Biochemist: Which surface does this minibinder cover on its target, a GIY-YIG nuclease family protein from Actinomycetes?

Target: MTRPAITFDMAQAHQVHDVLSSLISGIGQPQPYNPLGVVTGSLFPIIVPAEEILRGHVYGEITSAVYVITNDIRTVRYVGSVDRSSPALRNRIRAHLAPSAIPRQAWTGVGLIRVPDDLPHRKVLLCEGWAGRVLDPLDNVRLPLVGGRPWTPRRQAA

Starting binder: MNFPENVRVTISVPEDFDPEERRVSERILRREERELERLAREDGVTRLFIYIYRQDPDTFVLTVIPVRGEDPEVYRYYFREEDVLR

Here is the predicted structure of the unmutated complex.
Amino acid sequence: MTRPAITFDMAQAHQVHDVLSSLISGIGQPQPYNPLGVVTGSLFPIIVPAEEILRGHVYGEITSAVYVITNDIRTVRYVGSVDRSSPALRNRIRAHLAPSAIPRQAWTGVGLIRVPDDLPHRKVLLCEGWAGRVLDPLDNVRLPLVGGRPWTPRRQAA
Amino acid sequence: MNFPENVRVTISVPEDFDPEERRVSERILRREERELERLAREDGVTRLFIYIYRQDPDTFVLTVIPVRGEDPEVYRYYFREEDVLR
Repeated sequence: MTRPAITFDMAQAHQVHDVLSSLISGIGQPQPYNPLGVVTGSLFPIIVPAEEILRGHVYGEITSAVYVITNDIRTVRYVGSVDRSSPALRNRIRAHLAPSAIPRQAWTGVGLIRVPDDLPHRKVLLCEGWAGRVLDPLDNVRLPLVGGRPWTPRRQAA
Repeated sequence: MNFPENVRVTISVPEDFDPEERRVSERILRREERELERLAREDGVTRLFIYIYRQDPDTFVLTVIPVRGEDPEVYRYYFREEDVLR
């Protein structure tokens, strides 16, 4: 039996924010992003096209966030994180989409949940693990351990 | 619902749920009351998040997240709207 895929909408964004905020002070609300100054009032959290991350300086330099990769219809494909001990978001997305990696054609959108800039690496991984368990992505092979509990990836052989 | 005093419970539905959707949500909560109380009483639980939202036109989701210290667990229960209204 296959778990239903999750759509990254405001309900999911609120669930992730609430869970992370129960453990960590200063978790950012998923915020509308408007790279061109266009108002995008929506019931869904803002998803930035991955290509915009690669080209733009604004979100490309983010070093403290949990990120959610979606396809064109907001299906949650992948959950990851960046922190101050790792390359900034642009470099992480570039690595995911590198020609030498397995092509990720469905990975077209990126949503963000900011975490405090001074959060230790272990705590950023904890946030990633919690967010991943709530969002239950299609493509993650594993998630960071939370309380020593493994997550069952969707890509398990039947 | 009878939740332990030491467990902080949050119950949320989307702000834009209409009266019918709110009625369905209330029925789901009543239907699953014992399961929610059981989860709140599990060893070490200090926080319980409860969410009800629509996933598809005919399907509601109850997502329940008990938290034990820093260790959350996520449970999802799926309800066809017609079954809840029966």

Structural biologist: Its strands lie across the target helices bearing Gln15, Val19 and Trp130, and reach loops around Pro4 and Arg149. All structures and binding outcomes here are computed rather than measured. Each variant is compared with the template, the best design so far.

Biochemist: Binder Glu73 rests against target Arg149 in a salt bridge. What does p.Glu73Asp do?

Structural biologist: Predicted binding is about the same, so the template stays. Aspartate keeps the bridge, suggesting that the shorter acid reaches far enough.

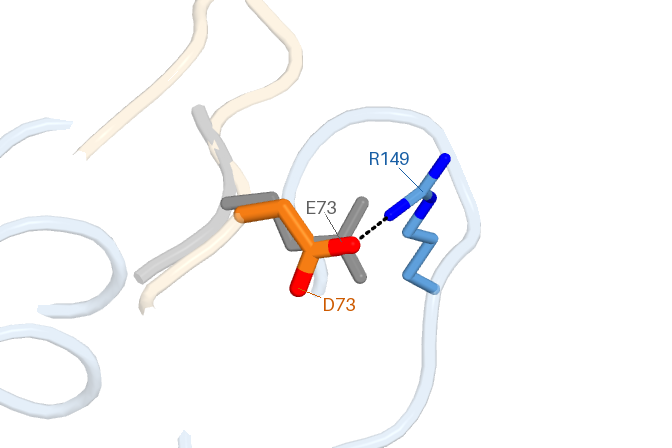
Binder p.Glu73Asp beside target Arg149, with the old side chain gray, the new one orange and target residues blue. Dashes in these pictures mark polar contacts in a single prediction; the text follows the consensus of the predictions, so the two can differ.

Biochemist: What about p.Asp56Glu, p.Val67Ile and p.Glu73Asp together? Binder Asp56 has no stable target contact, while Val67 touches target Trp130.

Structural biologist: A large predicted gain makes this the template. Binder Glu56 still lacks a partner, while Ile67 and Asp73 keep theirs. Isoleucine may fit the tryptophan ring more snugly, but that change is not isolated.

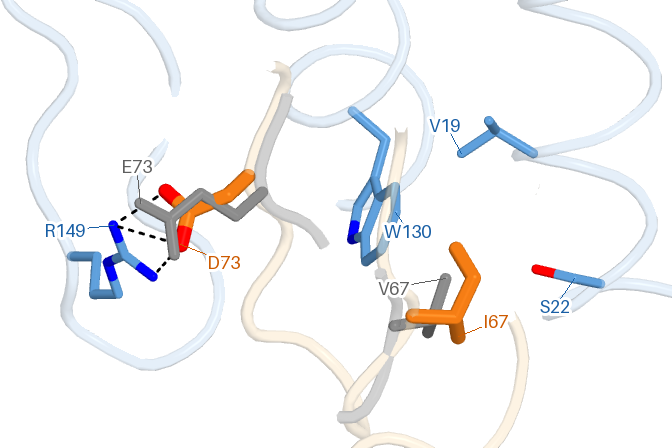
Binder p.Val67Ile and p.Glu73Asp with target Val19, Ser22, Trp130 and Arg149.

Biochemist: And p.Phe49Leu, p.Glu70Pro and p.Pro72Ser? The phenylalanine touches target Asp18 and Ser22, the glutamate pairs with target Arg122 and Lys123, and the proline meets target Trp130 and Val146.

Structural biologist: They are predicted to diminish binding sharply and are dropped. The binder cannot be placed reliably. Losing the loop's charge while moving a rigid proline could be responsible.

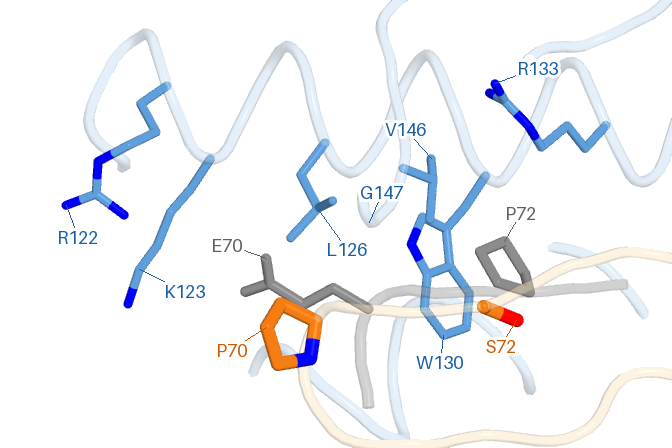
Binder p.Glu70Pro and p.Pro72Ser with target Arg122, Lys123, Trp130 and Val146.

Biochemist: Suppose only that proline beside target Trp130 and Val146 changes, through p.Pro72Ile?

Structural biologist: That is predicted to boost binding greatly, and it joins the template. Isoleucine lies against target Trp130 and Arg133. A larger aliphatic group probably covers the ring and the arginine's hydrocarbon stem better.

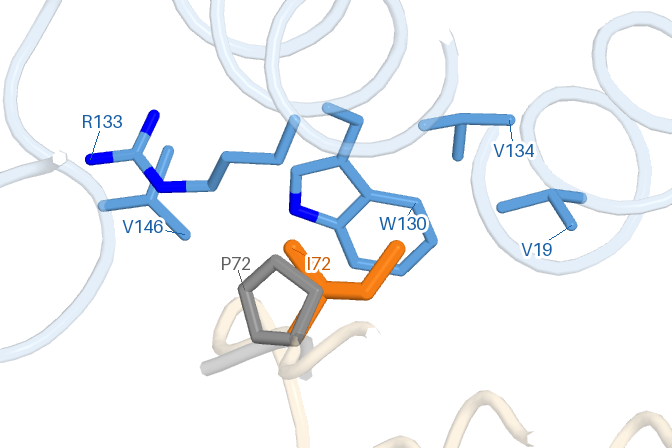
Binder p.Pro72Ile among target Val19, Trp130, Arg133, Val134 and Val146.

Biochemist: How about p.Ile67Val, p.Glu70His and p.Arg76Pro? On the target, the isoleucine touches Trp130, the glutamate bridges Arg122 and Lys123, and the arginine meets Ile6 and hydrogen-bonds to Val134's backbone.

Structural biologist: A predicted loss, so the template stands. Valine keeps its contact, histidine touches target Leu23 and Leu126, and proline meets target Arg154. The salt bridges and the arginine's hydrogen bond vanish, and binder Tyr78 leaves target Pro4; any of these might contribute.

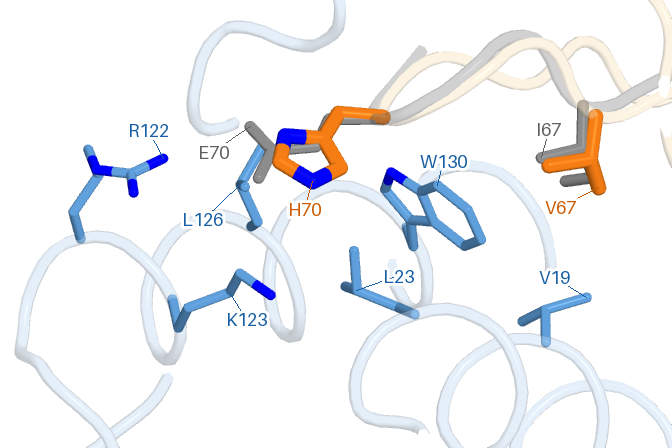
Binder p.Glu70His and p.Ile67Val with target Leu23, Arg122, Lys123, Leu126 and Trp130.

Biochemist: Binder Gln55 hydrogen-bonds to the backbone of target Ala5. What follows from p.Gln55Val?

Structural biologist: Predicted binding holds steady, and glutamine stays. Valine leans on target Pro4, perhaps trading the hydrogen bond for comparable nonpolar contact.

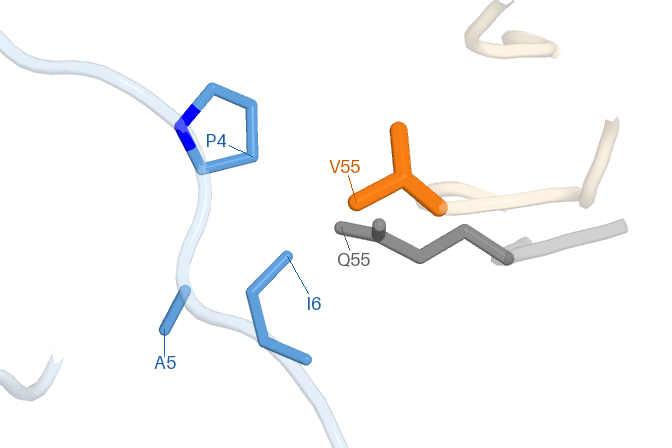
Binder p.Gln55Val near target Pro4, Ala5 and Ile6.

Biochemist: What of p.Phe49Leu, p.Arg76Ile and p.Tyr78Ile? On the target, the phenylalanine covers Asp18, Val19 and Ser22, the arginine reaches Ile6 and Val134, and the tyrosine touches Pro4.

Structural biologist: The predicted loss is large, and none is kept. Leucine retains only target Val19. Binder Ile76 just grazes target Ile6, Ile78 still meets target Pro4, and binder Arg47 gains a hydrogen bond to target Ser22. Thinner packing and the missing backbone bond plausibly outweigh that addition.

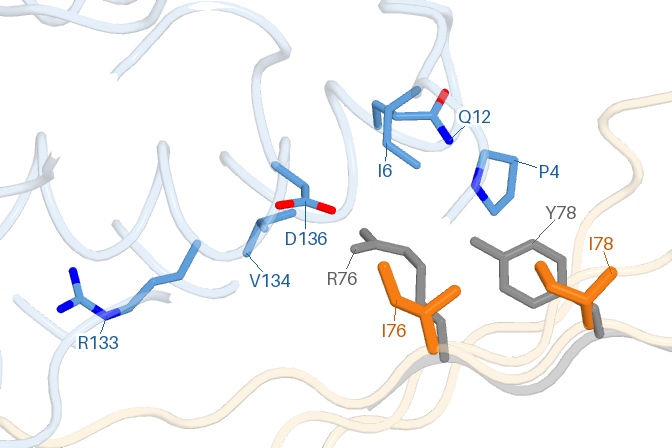
Binder p.Arg76Ile and p.Tyr78Ile with target Pro4, Ile6 and Val134.

Biochemist: And p.Gln55Glu, p.Ile72Ala and p.Tyr78Phe? The glutamine contacts target Ala5, the isoleucine target Trp130 and Arg133, and the tyrosine target Pro4.

Structural biologist: This variant is predicted to diminish binding severely and is set aside. No dependable arrangement emerges. Shrinking binder residue 72 is a reasonable suspect, though the other changes may matter too.

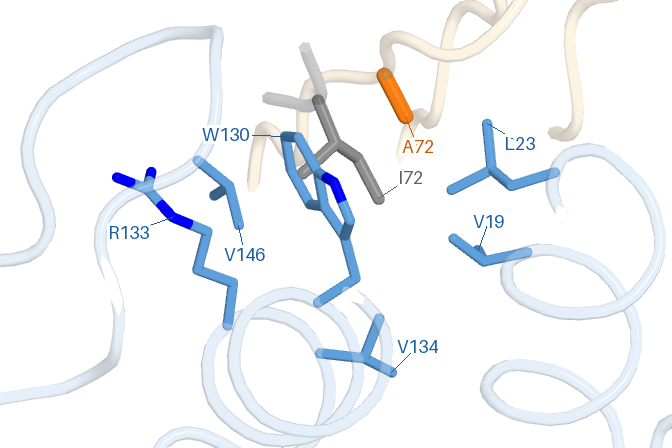
Binder p.Ile72Ala with target Val19, Trp130 and Arg133.

Biochemist: Binder Phe49 spans target Asp18, Val19 and Ser22. What happens with p.Phe49Met?

Structural biologist: Little changes in predicted binding, so phenylalanine remains. Methionine touches only target Asp18, which suggests the aromatic ring is dispensable.

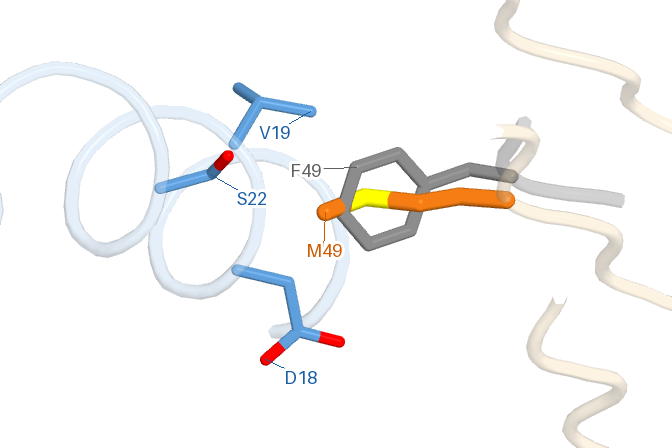
Binder p.Phe49Met against target Asp18, Val19 and Ser22.

Biochemist: How do p.Tyr53Asn, p.Glu70Met and p.Val74Ile fare? On the target, the tyrosine hydrogen-bonds to Gln12, the glutamate pairs with Arg122 and Lys123, and the valine touches Arg133 and Val134.

Structural biologist: They bring a predicted loss and are discarded. Asparagine meets target Ala11, methionine touches target Leu23 and Leu126, and isoleucine keeps valine's partners. Nonpolar contact may not repay the lost salt bridges and hydrogen bond.

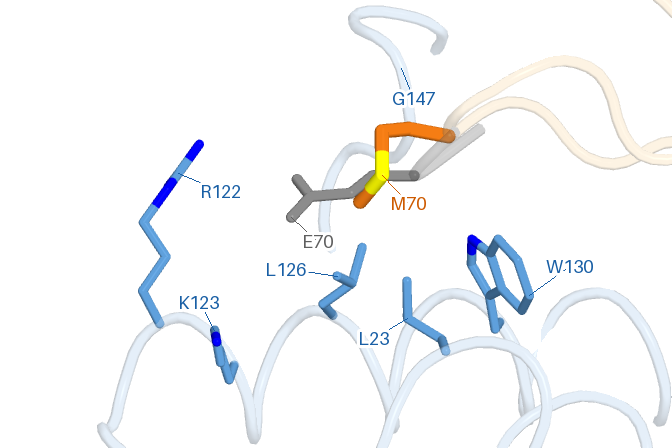
Binder p.Glu70Met with target Leu23, Arg122, Lys123 and Leu126.

Biochemist: Binder Asp71 lies along target Val146 and Gly147. What about p.Asp71Ile?

Structural biologist: The prediction is essentially level, leaving the template alone. Isoleucine contacts target Gly147 and Arg149, so this loop seems to accept either chemistry.

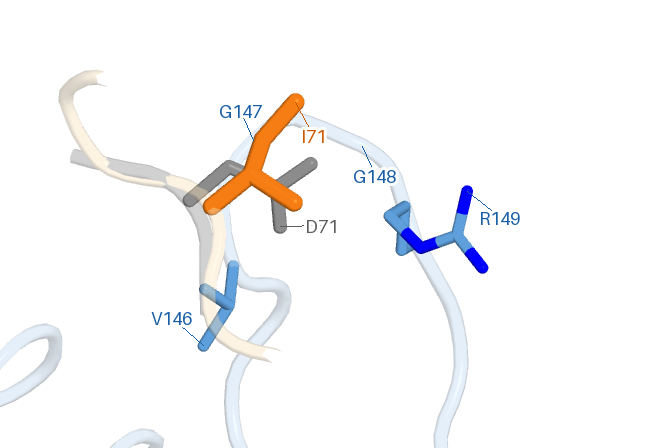
Binder p.Asp71Ile beside target Val146, Gly147, Gly148 and Arg149.

Biochemist: What if p.Asp71Ile comes with p.Phe49Asn and p.Arg76Asp, replacing the ring over target Val19 and the arginine at target Ile6 and Val134?

Structural biologist: A large predicted loss rules that variant out. Its placement is too uncertain to read contacts. Since p.Asp71Ile alone is neutral, suspicion falls on the two short polar replacements, which probably cover less surface.

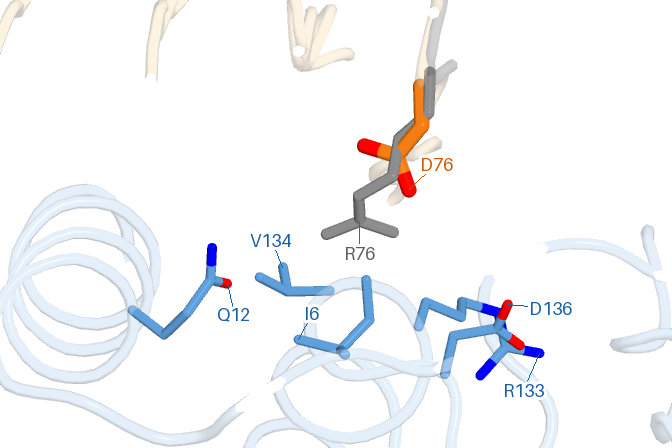
Binder p.Arg76Asp, overlaid on the template's pose, with target Ile6, Gln12, Val134 and Asp136.

Biochemist: Binder Asp73 forms a salt bridge with target Arg149. And p.Asp73Gln?

Structural biologist: Binding is predicted to be much the same, and aspartate stays. Glutamine rests against that arginine without the bridge, so this charge pair appears optional.

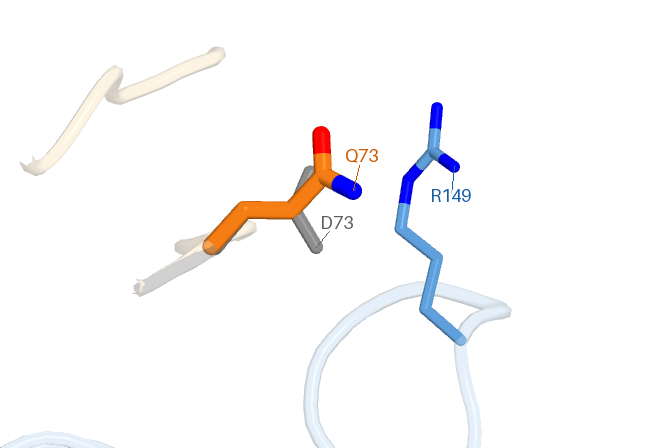
Binder p.Asp73Gln next to target Arg149.

Biochemist: What comes of p.Arg8Asn, p.Arg47Gln and p.Ile72Leu? Neither arginine touches the target consistently, while the isoleucine meets target Trp130 and Arg133.

Structural biologist: Together they are predicted to boost binding, and all enter the template. Binder Asn8 has no lasting contact, Gln47 hydrogen-bonds to target Ser22, and the leucine adds target Val19 to isoleucine's partners. Either new contact might help, as might removing positive charge.

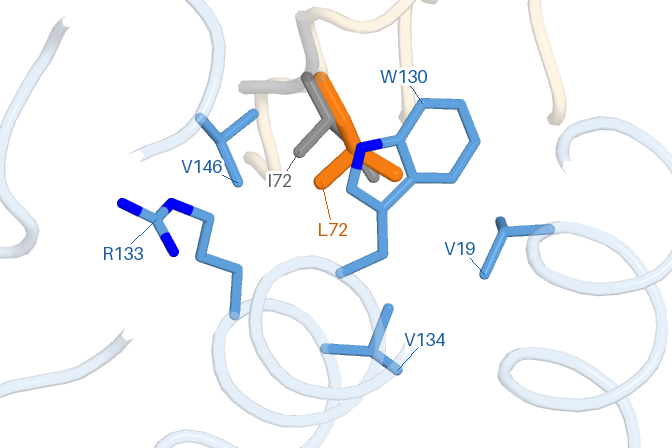
Binder p.Ile72Leu among target Val19, Trp130 and Arg133.

Biochemist: And p.Asp71Thr, p.Leu72Val and p.Arg76Val? On the target, the aspartate touches Val146 and Gly147 and now pairs with Arg149; the leucine spans Val19, Trp130 and Arg133; and the arginine contacts Ile6, Gln12 and Val134.

Structural biologist: The predicted loss is steep, so the template holds. Threonine only brushes the target, binder Val72 misses target Val19, and binder Val76 meets target Arg154 without arginine's hydrogen bonds. Binder Tyr53 picks up target Gln12, but binder Gln47 loses its bond. The replacements probably lack the reach or polar groups needed.

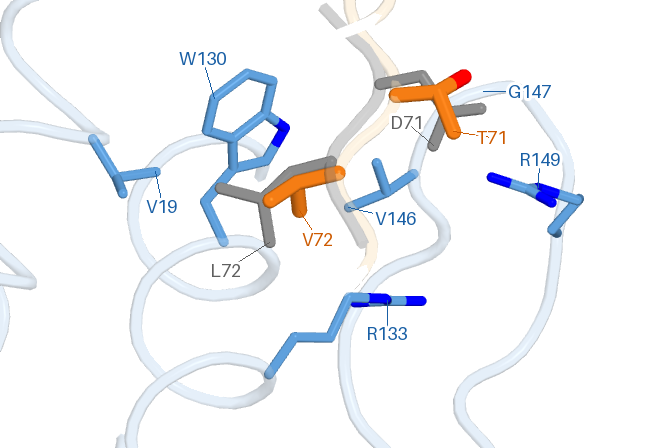
Binder p.Leu72Val and p.Asp71Thr with target Val19, Trp130, Arg133 and Arg149.

Biochemist: Which design is best overall?

Structural biologist: The one carrying p.Arg8Asn, p.Arg47Gln, p.Asp56Glu, p.Val67Ile, p.Pro72Leu and p.Glu73Asp. It shows a large predicted gain over the start, with a confidently modelled interface.

Its sequence: MNFPENVNVTISVPEDFDPEERRVSERILRREERELERLAREDGVTQLFIYIYRQEPDTFVLTVIPIRGEDLDVYRYYFREEDVLR

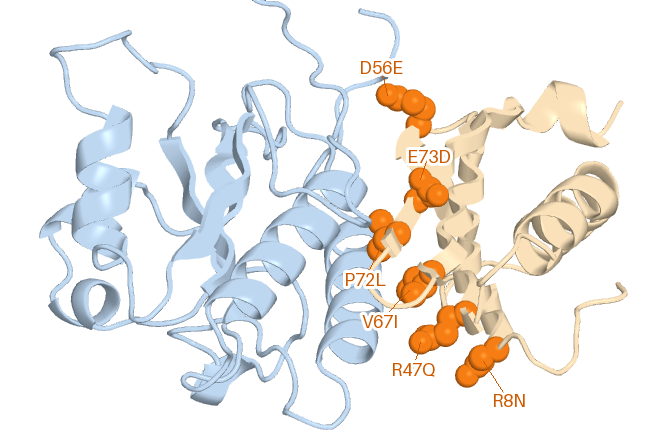
The final complex, with the target pale blue, the binder pale orange and side chains that differ from the start as orange spheres.

Biochemist: So what does this target want from a binder?

Structural biologist: The predictions most clearly favor leucine or isoleucine at binder position 72, against target Trp130 and Arg133. With evidence only from combined changes, they also favor binder Ile67 on that tryptophan, Glu70 paired with target Arg122 and Lys123, and binder Arg76 reaching the backbone of target Val134. Along the target helix bearing Asp18 and Ser22, binder position 49 accepts phenylalanine or methionine, while binder Gln47 and the unvaried Tyr51 supply hydrogen bonds.

Binder positions 55, 71 and 73 look more forgiving. The predictions argue against combinations that put a small residue at binder position 72, remove the acid at 70 or replace the arginine at 76.